# A nanobody interface on the acetolactate synthase small subunit

The target is the small, regulatory subunit of acetolactate synthase from Streptococcus ruminantium, or a domain of it. The site covers a face of β-strands, the adjoining loops and the end of a helix.

Target sequence: MRRTLTATLRNAPGVLNRFTGVLSRRQINIESLCVGLTEVEDLAQVTVIVDMASYDEVKQVMKQFDRLIDVVCICDSTDQSYFE

Starting nanobody sequence: EVQLLESGGGEVQPGGSLRLSCAASGFTISSYPMSWYRQAPGKQREWVSTIKPSGSTIYAESVKGRFTISRDNAKNTLYLQMSSLRAEDTAVYYCAKYDKGYSYYYGFPILFQYWGQGTLVTVKP

Predicted starting complex, target first:
Amino acid sequence: MRRTLTATLRNAPGVLNRFTGVLSRRQINIESLCVGLTEVEDLAQVTVIVDMASYDEVKQVMKQFDRLIDVVCICDSTDQSYFE
Amino acid sequence: EVQLLESGGGEVQPGGSLRLSCAASGFTISSYPMSWYRQAPGKQREWVSTIKPSGSTIYAESVKGRFTISRDNAKNTLYLQMSSLRAEDTAVYYCAKYDKGYSYYYGFPILFQYWGQGTLVTVKP
């Protein structure tokens, strides 16, 4: 099932690699990824679209991201109220 | 309507302590990531600390060990306990709530932040 995850990450070497590594080690395919600027110098914004096997996998991935020191904030944005 | 009201700023001597408060309304603070940011005159806004819905806390390296983020869910209030204050901590401190947003510039979902008006902390030289 397709999920859109949005995250605010620390802007430091290796952070994006560790972030995407959580997904790749679980064999989760990344369909798209965008990294954007923030108004805060030390933070980056990442939006990723992934295909996940189950809701239980979504919950476990979100918990794993929540524990990472590199991840300031993570949200499942799949049920996005803002469209167009 | 989401509202964030910071208070508790003031003047303090180096090495002193202050506790900042952020009264939230229009949402339940424990359901969202909540952050403190600061901005010194002429500088970009700097991330200070975040408390996640789970209760996990993270800190910028410059404040780690000196600042403690916390919340009181009954009062719907976010706190920043600051100690061992230094001149470089002088800034306007902002409370922020993360929420889902959409970037028309990028054409996809992003994380959006609601900001308070800020409270000034001055650490005397």
């Amino acid at each position: 099932m397709r999920r859109t995850l949005t995250a605010t990450l620390r802007n430091a070497p290796g952070v994006l690699n560790r972030f995407t590594g959580v997904l790749s080690r679980r064999q989760i395919n990344i369909e798209s990824l965008c990294v954007g600027l923030t108004e805060v110098e030390d933070l980056a914004q990442v939006t990723v679209i992934v295909d996940m096997a189950s809701y239980d996998e979504v919950k476990q991935v979100m918990k794993q991201f929540d524990r990472l020191i590199d991840v300031v904030c993570i949200c499942d944005s799949t049920d996005q109220s803002y469209f167009e | 309507e989401v509202q964030l009201l910071e208070s508790g700023g003031g003047e303090v001597q180096p090495g002193g302590s202050l506790r900042l408060s952020c009264a939230a309304s229009g949402f339940t603070i424990s359901s969202y990531p909540m952050s403190w940011y600061r901005q010194a005159p002429g500088k970009q806004r700097e991330w200070v600390s975040t408390i996640k819905p789970s209760g996990s806390t993270i800190y910028a390296e410059s404040v780690k060990g000196r600042f403690t983020i916390s919340r009181d869910n009954a009062k719907n209030t976010l706190y920043l306990q600051m100690s061992s204050l230094r001149a470089e901590d002088t800034a306007v401190y902002y409370c922020a709530k993360y929420d889902k947003g959409y970037s028309y510039y990028y054409g996809f979902p992003i994380l959006f932040q609601y900001w308070g008006q800020g409270t000034l902390v001055t650490v005397k030289p």

All structures and binding outcomes here are computed, not measured. Numbering runs sequentially along each chain rather than by an antibody scheme. Each step makes replacements in the current lead, the best nanobody so far, and is judged against it.

## The CDR loops against the helix and strands

Step 1 makes K52→V, S56→L and I58→Y in CDR2. Binder K52 hydrogen-bonds to the backbone of target D66, L68 and V71, binder S56 grazes target D66, and binder I58 rests on target I69 and V72. The predicted verdict is a greatly impaired binder. No reliable pose emerges. Losing the lysine's hydrogen bonds may contribute, as may crowding by the two larger side chains.

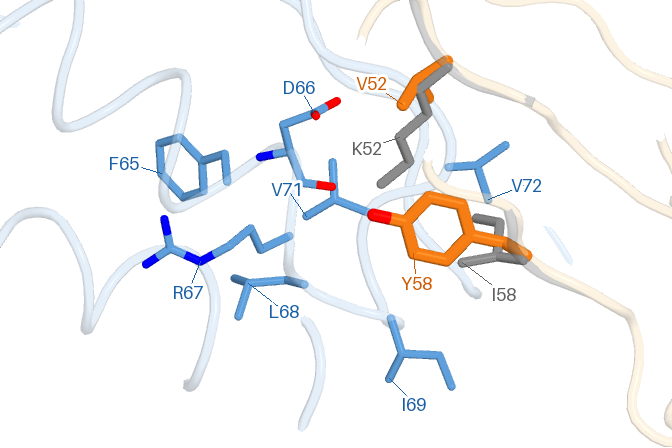
I58→Y and K52→V are overlaid on the earlier pose near target D66, I69 and V71, with old side chains gray, new ones orange and target residues blue. Here and below, any dashes link polar atoms that lie close in one sampled model; the description keeps to bonds found in a majority of the models.

Step 2 pairs Y59→T in CDR2 with L111→S in CDR3. Binder Y59 only brushes target R10, while binder L111 lies against target T6, A7 and C73 and makes a backbone hydrogen bond to target Q45. The pair is predicted to leave binding about the same and is not kept. The threonine has no lasting contact. The serine retains target T6 and the backbone bond and adds a hydrogen bond to target Q45, perhaps offsetting the lost packing.

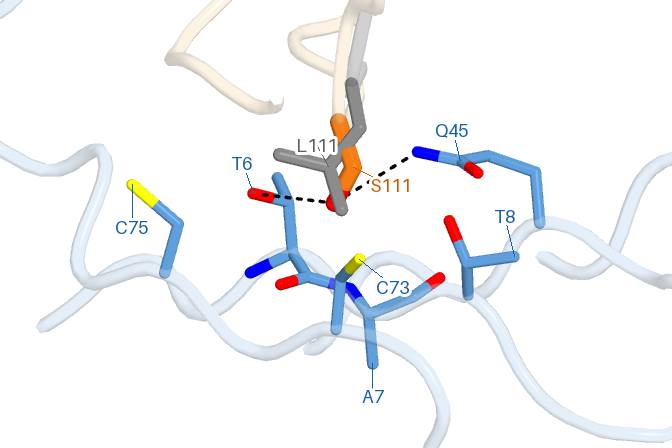
L111→S is shown with target T6, A7, Q45 and C73.

Step 3 makes P109→F and L111→V in CDR3. Binder P109 contacts target T4 and S77 and bonds through its backbone to target T47, while the leucine covers target T6, A7 and C73. With these installed, the binder is expected to prove far inferior. Its placement is uncertain, but the proline ring may normally hold the loop in a shape that fits the strands.

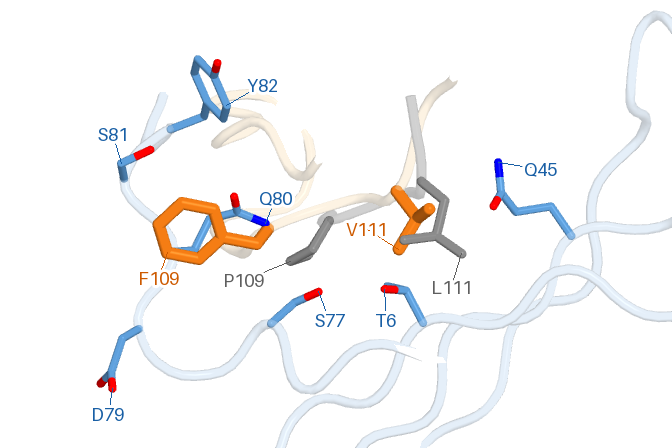
P109→F and L111→V are overlaid on the earlier pose near target T6, Q45 and S77.

Step 4 combines P33→M in CDR1 with I110→T in CDR3. The proline sits on target C73, and the isoleucine scarcely reaches target T6 and Q45. The computed verdict is an impaired binder. There is no dependable pose, so contacts cannot explain the decline or assign it to either replacement.

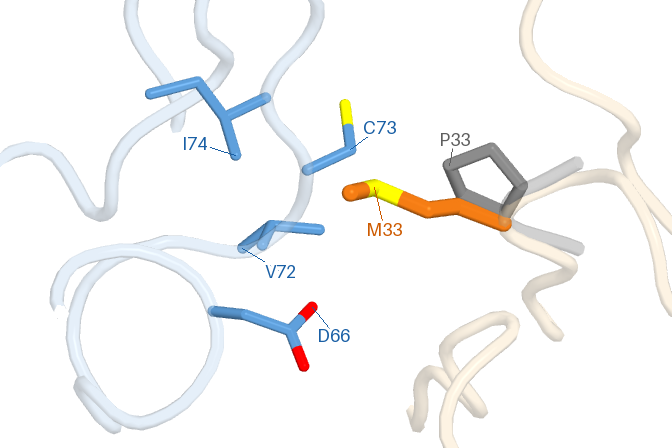
P33→M is shown with target V72, C73 and I74.

Step 5 joins Y59→T to L111→Q, again altering the marginal contact with target R10 and the packing against target T6, A7 and C73. Modelled binding stays about level, and the current lead stands. The threonine makes no stable contact. The glutamine lies on target T6, A7 and Q45 and hydrogen-bonds to the target's T8 side chain and T6 and T8 backbone. Binder K52 gains a salt bridge with target D66 but loses its bonds to target L68 and V71, so gains and losses may cancel.

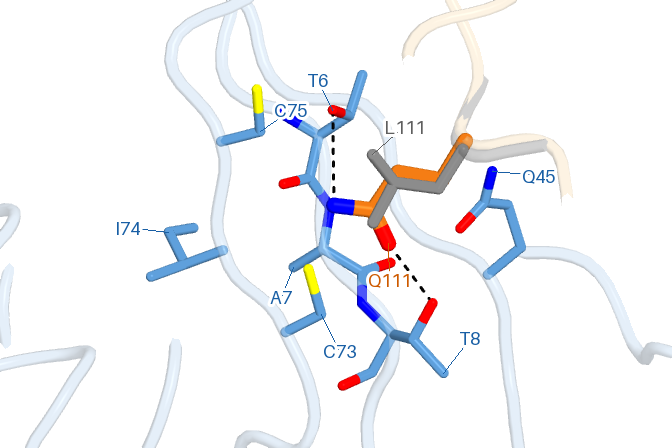
L111→Q is shown with target T6, A7, T8 and Q45.

## Binder position 52 and the strand-facing part of CDR3

Step 6 makes K52→P and I110→L. The lysine bonds to the target backbone at the helix end, whereas the isoleucine only skims target T6 and Q45. With both in place, the binder is predicted to be far inferior. It finds no clear pose. Proline cannot donate the lysine's hydrogen bonds and may also distort CDR2.

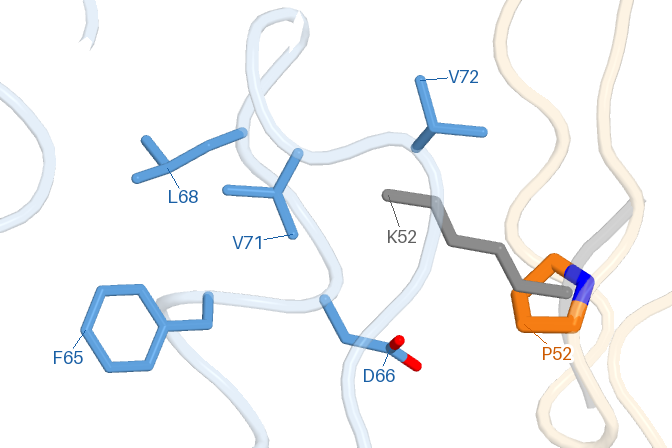
K52→P is shown with target D66, L68 and V71.

Step 7 introduces K52→H, P109→N and L111→R, at residues that bond respectively to the target backbone around D66, to target T47 and to target Q45. The predicted verdict is a severely impaired binder. No trustworthy pose results, and with three anchoring positions changed together, none can be singled out.

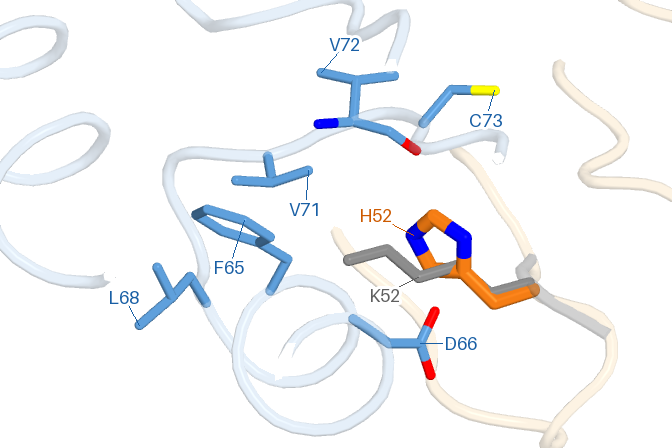
K52→H is overlaid on the earlier pose near target D66, L68 and V71.

Step 8 makes Y59→Q, P109→Q and I110→N. Of the old residues, only the proline makes firm contact, with target T4, S77 and T47. This set is expected to worsen binding greatly, and the model cannot place the variant reliably. Phenylalanine, asparagine and glutamine at binder position 109 all accompany large losses, suggesting that proline's rigidity matters, although it is never replaced alone.

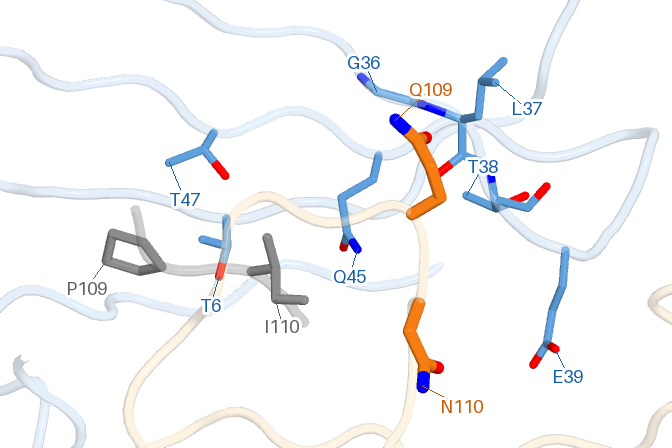
P109→Q and I110→N are overlaid on the earlier pose near target T6, Q45 and T47.

Step 9 makes G101→N, Y106→F and L111→T in CDR3. The glycine grazes target Q80 and Y82, the tyrosine has no consistent partner, and the leucine covers target T6, A7 and C73. With these installed, the binder is expected to prove inferior. The pose is unresolved. Losing glycine's flexibility or placing a β-branched residue at binder position 111 could strain the loop.

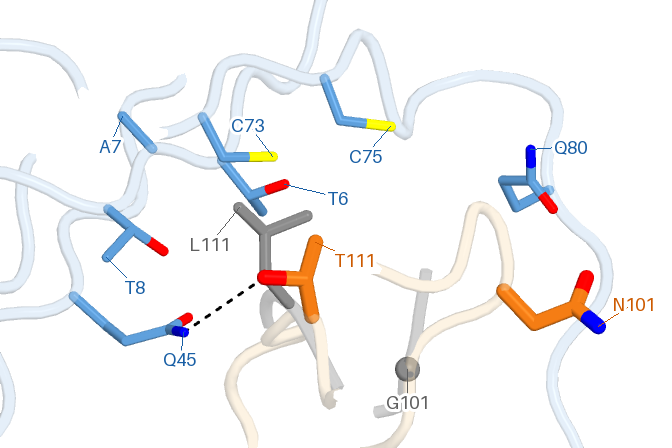
L111→T and G101→N are shown with target T6, Q45, C73 and Q80.

## The surface around target V72 and C73

Step 10, still on the starting nanobody, pairs I58→V in CDR2 with Y98→W in CDR3. The isoleucine touches target I69 and V72, and the tyrosine touches target T8 and C73. The computed verdict is a greatly improved binder, which becomes the current lead. The valine keeps only target I69, while the tryptophan retains the tyrosine's partners and adds target L43. Binder W47 and S56 gain hydrogen bonds to target D42 and D66 respectively. The broader indole plausibly covers this largely nonpolar patch better, though the valine may share the credit.

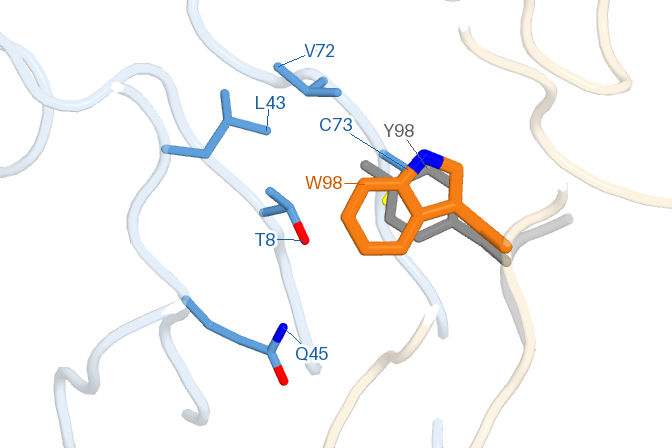
Y98→W is shown with target T8, L43 and C73.

Step 11 makes K52→H and I110→A. The lysine now bonds to the backbone of target D66 and V71 and leans on target V72, while the isoleucine barely reaches target T6 and Q45. The pair is predicted to improve binding and is carried forward. The histidine rests against target D66 and hydrogen-bonds to it, and the alanine remains peripheral. The pose shifts, bringing binder P33 onto target C75 and letting binder T50 bond to the backbone of target V72. The gain may come from this reseating as a whole.

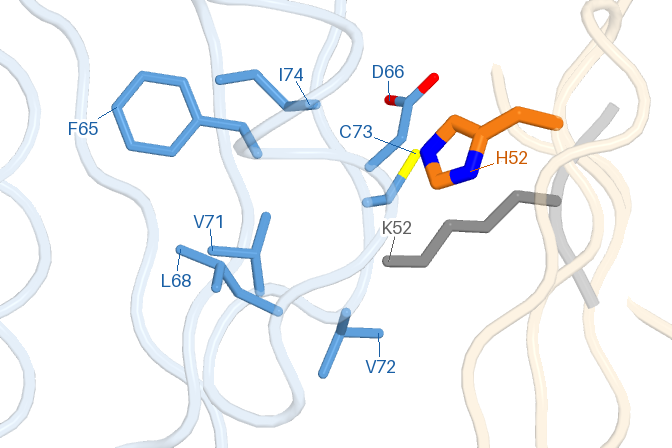
K52→H is shown with target D66, V71 and V72.

Step 12 makes V58→I, Y102→V and Y106→L. Binder V58 touches target I69, and binder Y102 has no stable contact. Binder Y106 now lies on target G36 and L37 and bonds to the latter's backbone. With these replacements, the binder is expected to prove far inferior. No reliable pose is found. Leucine lacks the tyrosine's ring and hydroxyl, and the larger isoleucine may fit less well, so either could contribute.

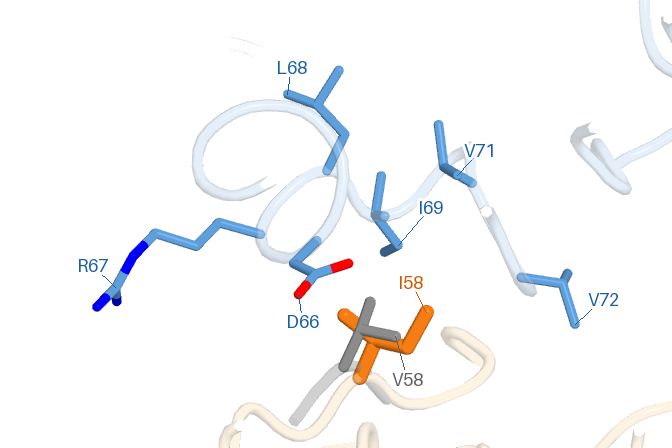
V58→I is shown with target I69, V71 and V72.

Step 13 restores two starting residues through H52→K and W98→Y. The histidine engages target D66, and the tryptophan covers target T8, V72 and C73. The predicted verdict is a greatly impaired binder. The lysine bonds to the backbone of target D66 and V71, while the tyrosine reaches only target T8 and C73. The pose shifts, and the contacts that binder P33 and T50 gained in step 11 disappear. Together with step 10, this suggests that the larger ring matters.

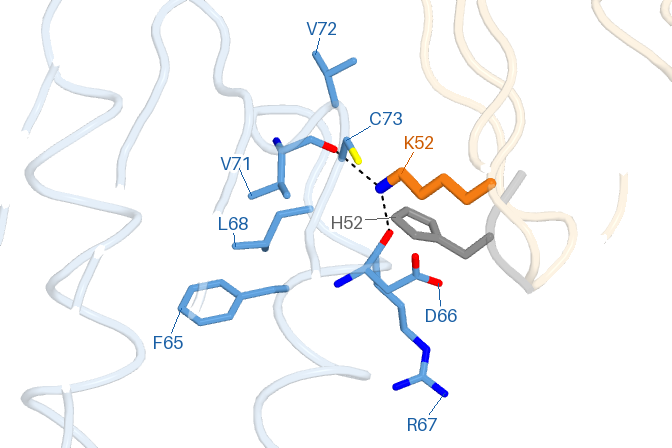
H52→K is shown with target D66, V71 and C73.

## CDR2 beside target D66

Step 14 makes P33→S, H52→K and F108→V, one in each CDR. The proline contacts target C73 and C75, the histidine target D66, and the phenylalanine target C34, V35 and T47. The combination is predicted to leave binding largely alone and is not adopted. The serine keeps target C73, the valine keeps target C34 and T47, and the lysine bonds to the backbone of target D66, L68 and V71. New contacts from binder W47 to target R10, D42 and L43 may compensate for the reduced packing.

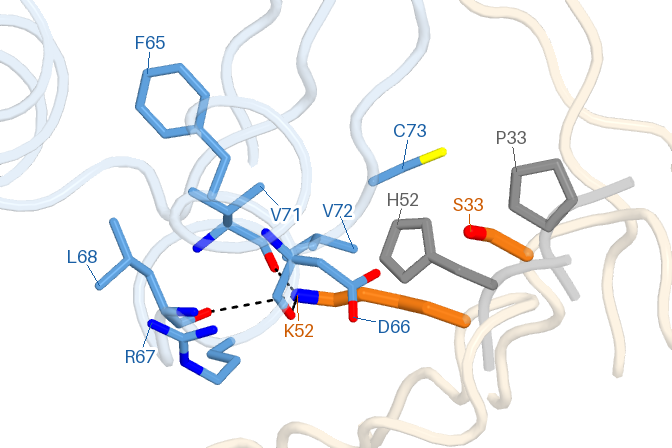
H52→K and P33→S are shown with target D66, L68, V71 and C73.

Step 15 repeats P33→S and H52→K, whose old residues touch target C73, C75 and D66, and adds P53→E at a CDR2 position with no regular partner. With these installed, the binder is expected to prove about equivalent, so the current lead remains. The serine only grazes target C73, the lysine again bonds to the target backbone, and the glutamate makes no lasting contact. Lysine and histidine appear to offer alternative ways of holding the helix end.

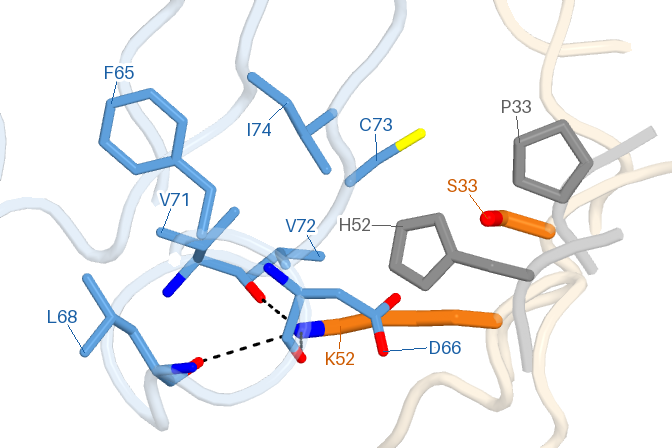
H52→K and P33→S are shown with target D66, V71, C73 and I74.

Step 16 pairs H52→Q with V58→A, at residues that lie against target D66 and I69 respectively. The computed verdict is a severely impaired binder. The glutamine still hydrogen-bonds to target D66 but no longer packs against it, and the alanine loses target I69 and only brushes target V71. Binder W98 also loses target V72. The hydrogen bond is probably insufficient once this surrounding packing is gone.

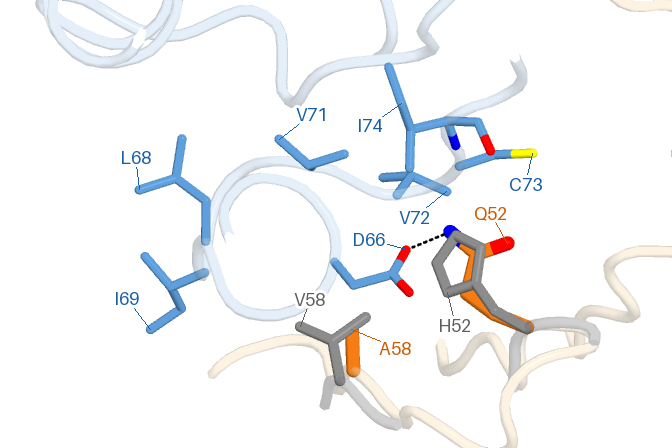
H52→Q and V58→A are shown with target D66, I69 and V71.

Step 17 makes H52→K, S56→N and F108→V. The histidine and serine both contact target D66, and the phenylalanine covers target C34, V35 and T47. This set is predicted to improve binding and becomes the current lead. The lysine rests on target D66 and bonds to the backbone of target D66 and V71, the asparagine hydrogen-bonds to target D66, and the valine keeps target C34 and T47. An amide is a suitable donor for aspartate and may explain the advantage over step 14, although that variant also lacks binder P33.

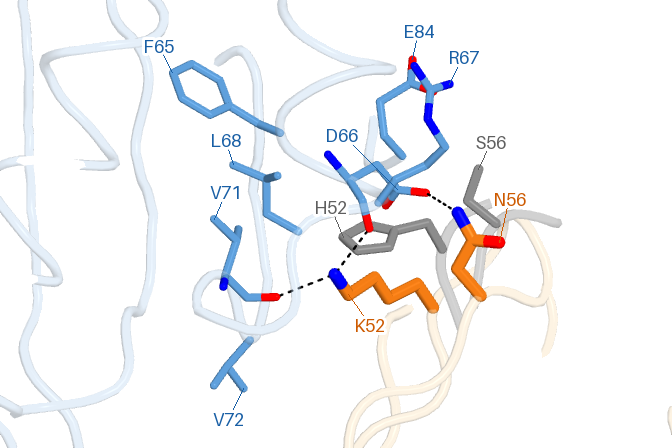
H52→K and S56→N are shown with target D66, R67 and V71.

## The interface as a whole

The best design is that of step 17, which is predicted to bind far better than the starting nanobody. It carries S56→N, I58→V, Y98→W, F108→V and I110→A, and its interface is modelled with confidence.

Final nanobody sequence: EVQLLESGGGEVQPGGSLRLSCAASGFTISSYPMSWYRQAPGKQREWVSTIKPSGNTVYAESVKGRFTISRDNAKNTLYLQMSSLRAEDTAVYYCAKWDKGYSYYYGVPALFQYWGQGTLVTVKP

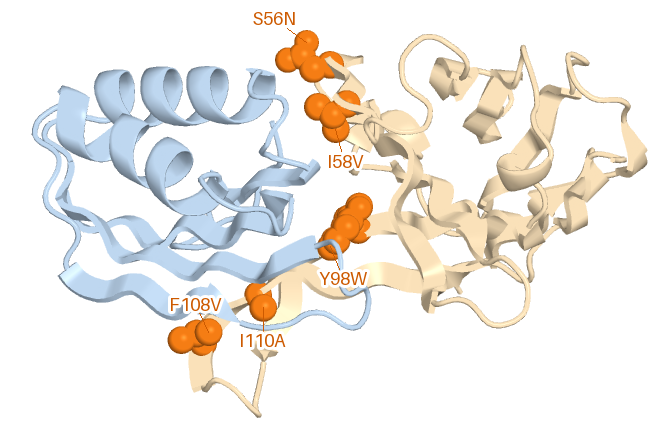
The whole final complex is shown with the target pale blue, the binder pale orange and the side chains that differ from the start as orange spheres.

The predictions favor hydrogen-bond donors around target D66, supplied here by binder K52, S54 and N56, with histidine a workable alternative at position 52. They also favor nonpolar cover nearby, with binder W98 over target T8, L43 and C73, binder V58 on target I69 and binder P33 on target C73. Along the strands they favor binder P109 beside target T47 and binder Y106 reaching the backbone of target L37. Binder position 108 accepts valine, 110 accepts alanine, and 111 accepts leucine, serine or glutamine. The binder's framework residues Y37, Q44, W47 and W115 engage target E39 to L43, but replacements there are untested.

The predictions disfavor variants that replace binder P109, put valine or proline at position 52, return position 98 to tyrosine, or combine glutamine at 52 with alanine at 58. Every step changes several residues, so these preferences are inferred from combinations.